# Side-chain swaps in a minibinder against sortase

The binder covers a compact patch of a bacterial sortase: a short helix and the loops at either end, where exposed hydrophobic side chains lie between a glutamate and a lysine.

Target sequence: MYVRLYHGSNAEVRVPEILVSNRSLDFGSGFYAISSCDQAQRWAELQTGRRKTGVPTVNVYDFDLEKAANLAVRRFETADGSWLNFVAENRKNIYNGVKYDIVIGPVANDITMTVISDYIAGSISEETALILLKPQRLTDQYAFLTVRGLSAFRFIEVKNYDKTHASFNSTEF

Starting binder, 69 residues: SKEREPEIIKRKIEEYVRDPDKLEAYAELLRVMFRRRGLSRSHYESARRYLSPEDADSLDREFDRYVGQ

The predicted pose of the binder on its target:
Amino acid sequence: MYVRLYHGSNAEVRVPEILVSNRSLDFGSGFYAISSCDQAQRWAELQTGRRKTGVPTVNVYDFDLEKAANLAVRRFETADGSWLNFVAENRKNIYNGVKYDIVIGPVANDITMTVISDYIAGSISEETALILLKPQRLTDQYAFLTVRGLSAFRFIEVKNYDKTHASFNSTEF
Amino acid sequence: SKEREPEIIKRKIEEYVRDPDKLEAYAELLRVMFRRRGLSRSHYESARRYLSPEDADSLDREFDRYVGQ
């Protein structure tokens, strides 16, 4: 009983870790994976271009649902008010509620990031923010926030980079 | 951002009216503008032509309520 998840990066990540230097993220500091391989590849390309090292790499994992049954898991089904306020509090670094091992819910994209930022800044109301979020087609992200959470998460393989959009060839030496 | 909510909504209205997948949100934004500022009849009539019959009927009922129906 596994969910196949993907992590786009500039490198192979066989042993995922929760690093202190992680960027400000929707659900807090943690290791993030998504259910869309294509979206993970897009993130790998963006990340590699941003860091200017390595090659676009899609890391593949299995998330063990049986192991997760013993963990503190929060799931948001949609980008609703509870999701929006959870994300806003985490991005403002003021969240002080339940310490979850894993959080699952919609992933922000460039468009939704602007909406969330405007909401945090007070430029739009919650009502307006939710209206602007509703038509966005968002993939779920899985944030592993603790070492216990990562115990349910297993590296499988690296998927080959598709060279149709890049100058790099990811091969042996 | 220094941009105020009515200005943000007006920009999104112009963006969303051109996207069939966002017409429900477009109707919701028009309702927010109507409740908070009141649309002119000409703006209302112009805007409603892009809505489904159901959304247009819903907006018509809300407009009539706010003008004293």

The binder's first two helices meet this patch, which runs from about S123 to Q136 of the target. All structures and changes in binding here come from computation, with nothing measured at the bench. Each candidate carries one swap and is compared with the working design, the best binder up to that point.

## R to Y at position 35

The predicted verdict on this swap is strongly detrimental. R35, on the binder's second helix, forms a salt bridge with target E127, and the tyrosine candidate cannot be placed reliably on the target. Losing the positive charge beside that carboxylate is the likely cause. R35 stays.

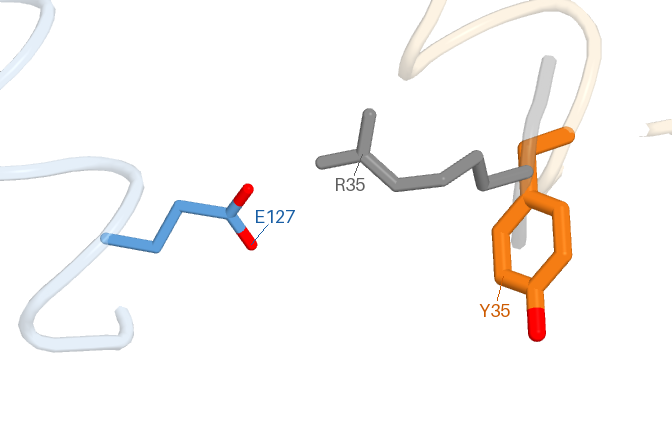
R to Y at position 35, overlaid on the earlier pose near target E127, with the old side chain gray, the new one orange and the target's residues blue. Only one of the repeated predictions is pictured each time, with dashes for its possible hydrogen bonds; the text counts only contacts that most of the models share.

## S to T at position 1

Between the working design and this candidate, neither is predicted to bind better. S1 only grazes target A121 and S123, and threonine makes no lasting contact, so the chain's tip seems to contribute little. Serine is kept.

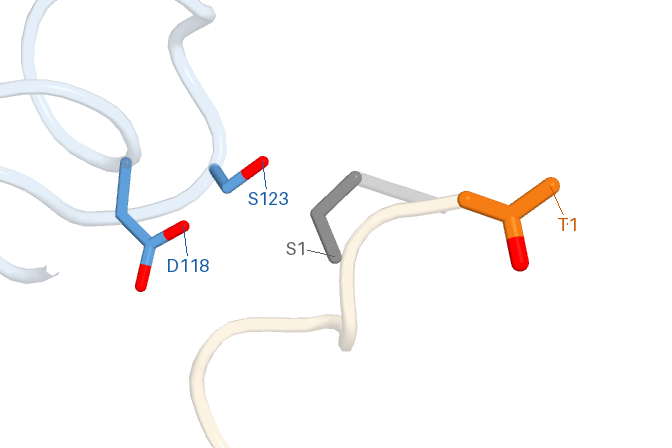
S to T at position 1, with target D118 and S123.

## R to Y at position 36

Predicted binding drops with this swap. Binder R36 both hydrogen-bonds to target S125 and pairs with the charge of E127. The candidate's pose is uncertain, but a neutral, rigid ring probably cannot do both jobs. R36 remains.

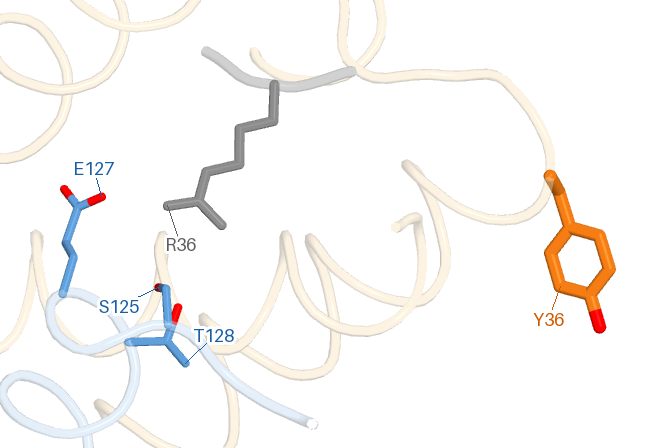
R to Y at position 36, overlaid on the earlier pose, with target S125, E127 and T128.

## I to T at position 9

Once threonine is in place, the binder is expected to hold the target more loosely. I9, on the binder's first helix, rests against target T128. The candidate has no dependable pose, and its smaller, more polar side chain may cover that spot less well. I9 is retained.

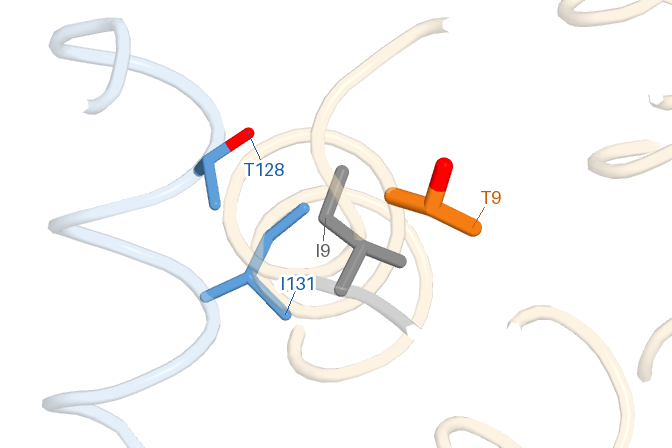
I to T at position 9, overlaid on the earlier pose, with target T128 and I131.

## H to E at position 43

This candidate is predicted to associate with the target more readily than the working design. Position 43 lies on the binder's third helix, and neither residue keeps any contact with the target, so the contacts do not explain the gain. An effect on the binder's own fold or charge is possible. E43 enters the working design.

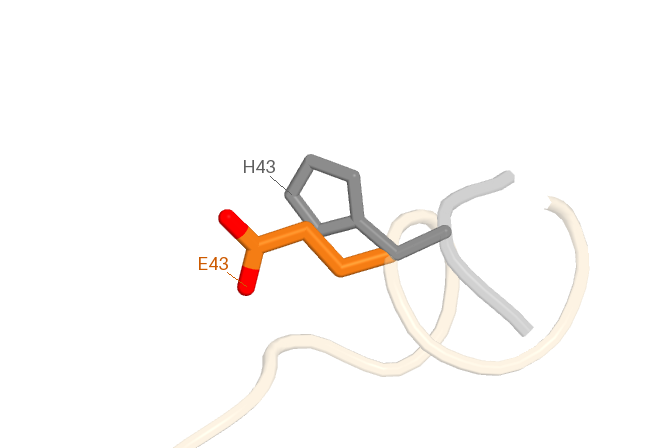
H to E at position 43, with no target residue near enough to draw.

## E to H at position 28

With histidine here, the modelled complex seems far more loosely bound. E28, on the binder's second helix, lies against target I131 and forms a salt bridge with K134. No trustworthy pose emerges for the candidate. Charge and shape change together, so this swap alone cannot say which matters. E28 stays.

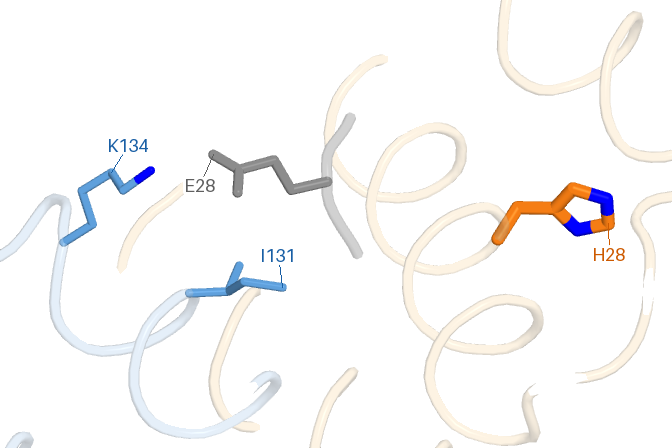
E to H at position 28, overlaid on the earlier pose, with target I131 and K134.

## E to Q at position 28

The computed verdict on glutamine is inconsequential. It keeps the packing against target I131 while giving up the salt bridge to K134. The charge therefore looks dispensable, which suggests that histidine's trouble is the fit of its ring. The working design keeps E28.

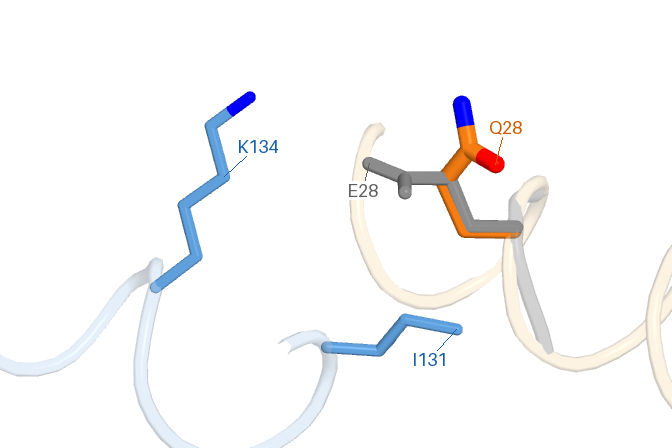
E to Q at position 28, with target I131 and K134.

## D to N at position 21

Of the working design and the asparagine candidate, neither comes out as the better predicted binder. D21, in a binder loop, forms a salt bridge with target R137, whereas N21 merely brushes target P135. This peripheral charge pair appears to add little. D21 is kept.

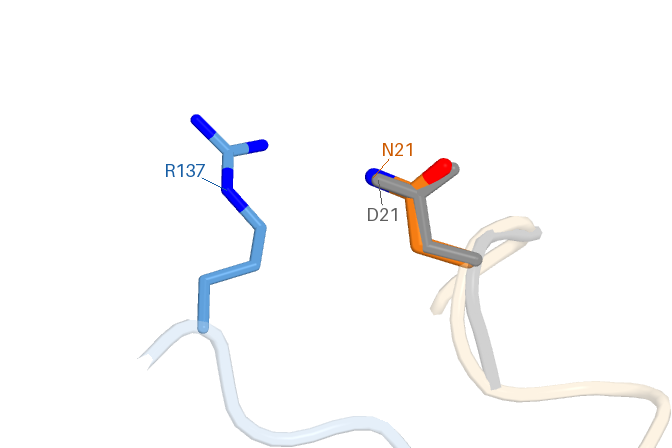
D to N at position 21, with target R137.

## Y to I at position 16

Given this swap, predicted binding falls sharply. Y16, on the binder's first helix, packs against target L132 and P135 and hydrogen-bonds to the L132 backbone. The candidate finds no convincing position on the target. Isoleucine is hydrophobic but short and branched, and probably cannot match the ring's reach. Y16 remains.

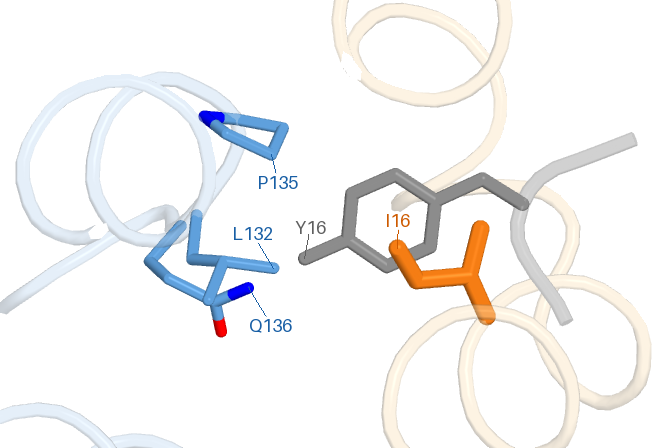
Y to I at position 16, with target L132, P135 and Q136.

## V to R at position 32

Once it carries this arginine, the binder is predicted to bind much more loosely. Binder V32 sits against target E127, so a positive charge might seem suitable, yet no reliable pose results. Binder R35 and R36 already engage that glutamate, and another long cation may crowd or repel them. V32 stays.

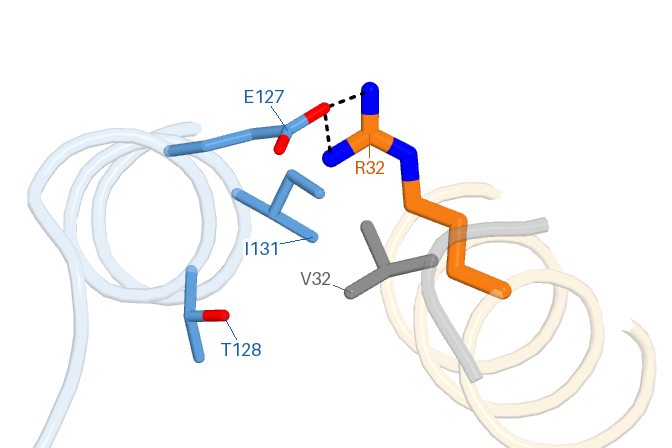
V to R at position 32, with target E127, T128 and I131.

## Y to A at position 26

The alanine candidate is modelled as associating far more readily than the working design. Although position 26 is on the binder's second helix, neither side chain makes a persistent contact with the target, leaving the gain unexplained by the interface. Removing a bulky ring might let the binder's helices settle more favorably. A26 is carried forward alongside E43.

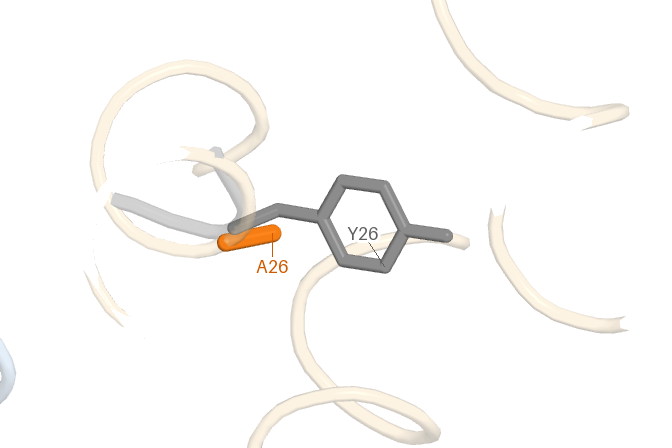
Y to A at position 26, with no target residue close enough to show.

## V to H at position 32

With this swap, the predicted complex seems more loosely bound. Histidine still lies against target E127 and adds a hydrogen bond to T128, but binder R36 loses its salt bridge to E127. As with arginine, extra bulk here appears to disturb the neighboring charge pairing, and the new bond does not compensate. V32 is retained.

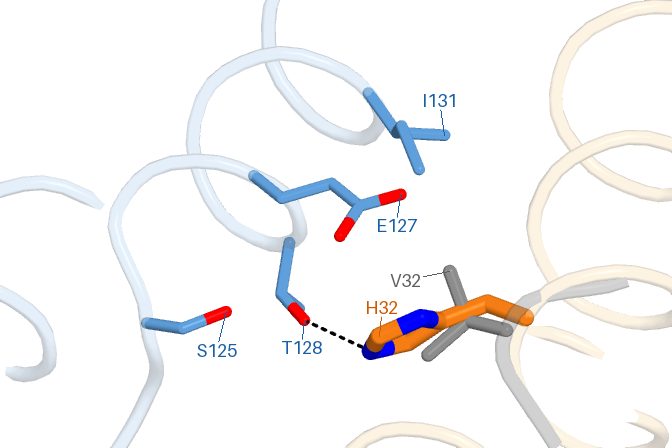
V to H at position 32, with target S125, E127, T128 and I131.

## E to R at position 5

This charge reversal is judged inconsequential for predicted binding. E5, on the binder's first helix, packs against target I124 and hydrogen-bonds to T128 and to both the side chain and backbone of S125. R5 instead leans on target S123 and makes a backbone-to-backbone hydrogen bond with it. Meanwhile binder E3 takes over the hydrogen bonds to S125, which plausibly offsets the loss. E5 stays.

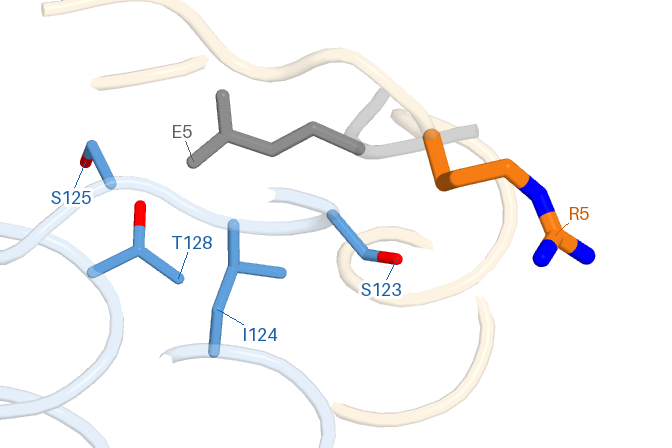
E to R at position 5, with target S123, I124, S125 and T128.

## L to S at position 29

Of the two, the working design is by far the better predicted binder. L29, on the binder's second helix, nestles against target I131 and L132, the hydrophobic center of the patch. The serine candidate cannot be positioned with confidence, probably because a small polar group leaves those side chains poorly covered. L29 is kept.

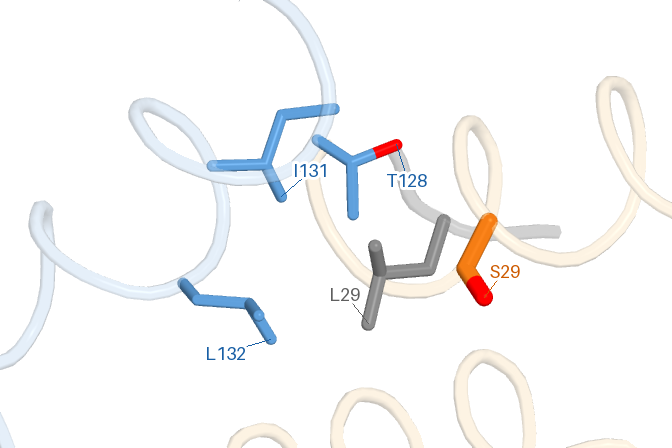
L to S at position 29, overlaid on the earlier pose, with target T128, I131 and L132.

## E to V at position 5

Computed binding drops steeply with valine, and the pose becomes uncertain. Its side chain cannot make glutamate's hydrogen bonds to target S125 and T128. Arginine also gives those up without penalty, so the difference may be that valine, branched and less suited to a helix, does not support the compensating arrangement. E5 remains.

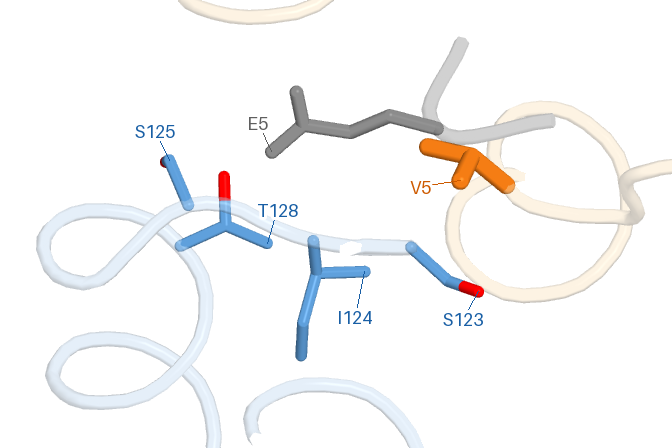
E to V at position 5, with target S123, I124, S125 and T128.

## Y to F at position 16

Once phenylalanine is substituted, the binder is expected to bind as before. The ring still covers target L132 and P135, while the working design's hydrogen bonds to the L132 backbone and to Q136 disappear. Set beside the isoleucine result, this points to the aromatic ring as the part that matters. The working design keeps Y16.

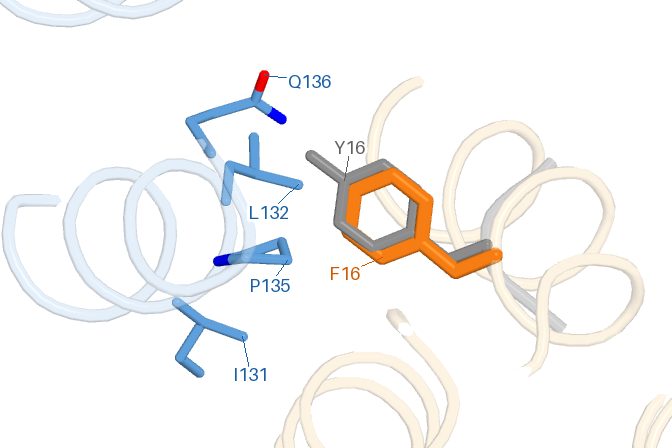
Y to F at position 16, with target I131, L132, P135 and Q136.

## A to F at position 25

With this swap, the modelled complex seems just as tightly bound. A25, on the binder's second helix, touches target P135, and phenylalanine extends that packing to K134. However, binder Y16 loses its hydrogen bonds to the target's L132 backbone and Q136. These changes may cancel, or each may simply be small. A25 stays.

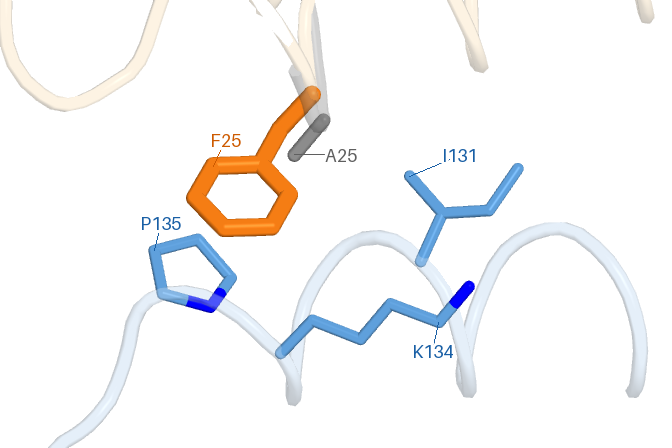
A to F at position 25, with target I131, K134 and P135.

## The design with E43 and A26

The best design overall combines H to E at position 43 with Y to A at position 26. It is predicted to bind far better than the starting binder, and its interface is modelled with confidence.

Final sequence: SKEREPEIIKRKIEEYVRDPDKLEAAAELLRVMFRRRGLSRSEYESARRYLSPEDADSLDREFDRYVGQ

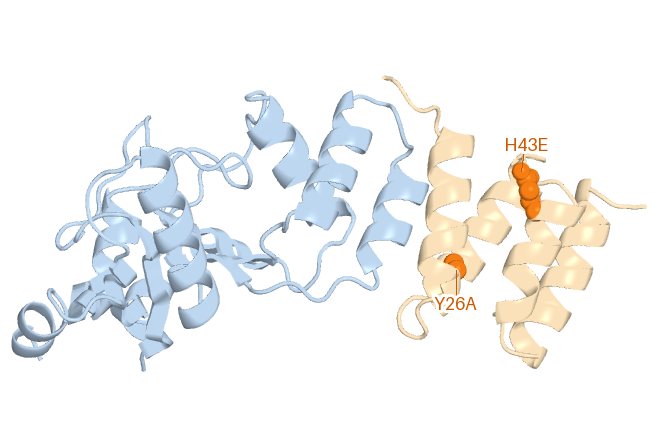
The whole final complex, with the target pale blue, the binder pale orange and the changed side chains, A26 and E43, as orange spheres.

## What this target wants from a binder

The predictions favor hydrophobic cover for the target's helix: binder L29 against I131 and L132, I9 against T128, and an aromatic ring at position 16 over L132 and P135. Around target E127, they favor arginines at binder positions 35 and 36 with a compact valine at 32. Binder position 28 accepts glutamate or glutamine against I131. Target S125 appears to need a hydrogen-bonding partner, supplied by binder E5 or, in the R5 candidate, by E3.

The swaps to avoid, by the same predictions, are small polar residues at binder positions 9 and 29, isoleucine at 16, valine at 5, histidine at 28, bulky residues at 32 and tyrosine in place of either arginine. Positions 1, 21 and 25 tolerate the swaps tried, and the salt bridges to target K134 and R137 each look optional. Both predicted gains come from positions with no lasting target contact, so the favored binder preserves this interface and backs it with alanine at 26 and glutamate at 43.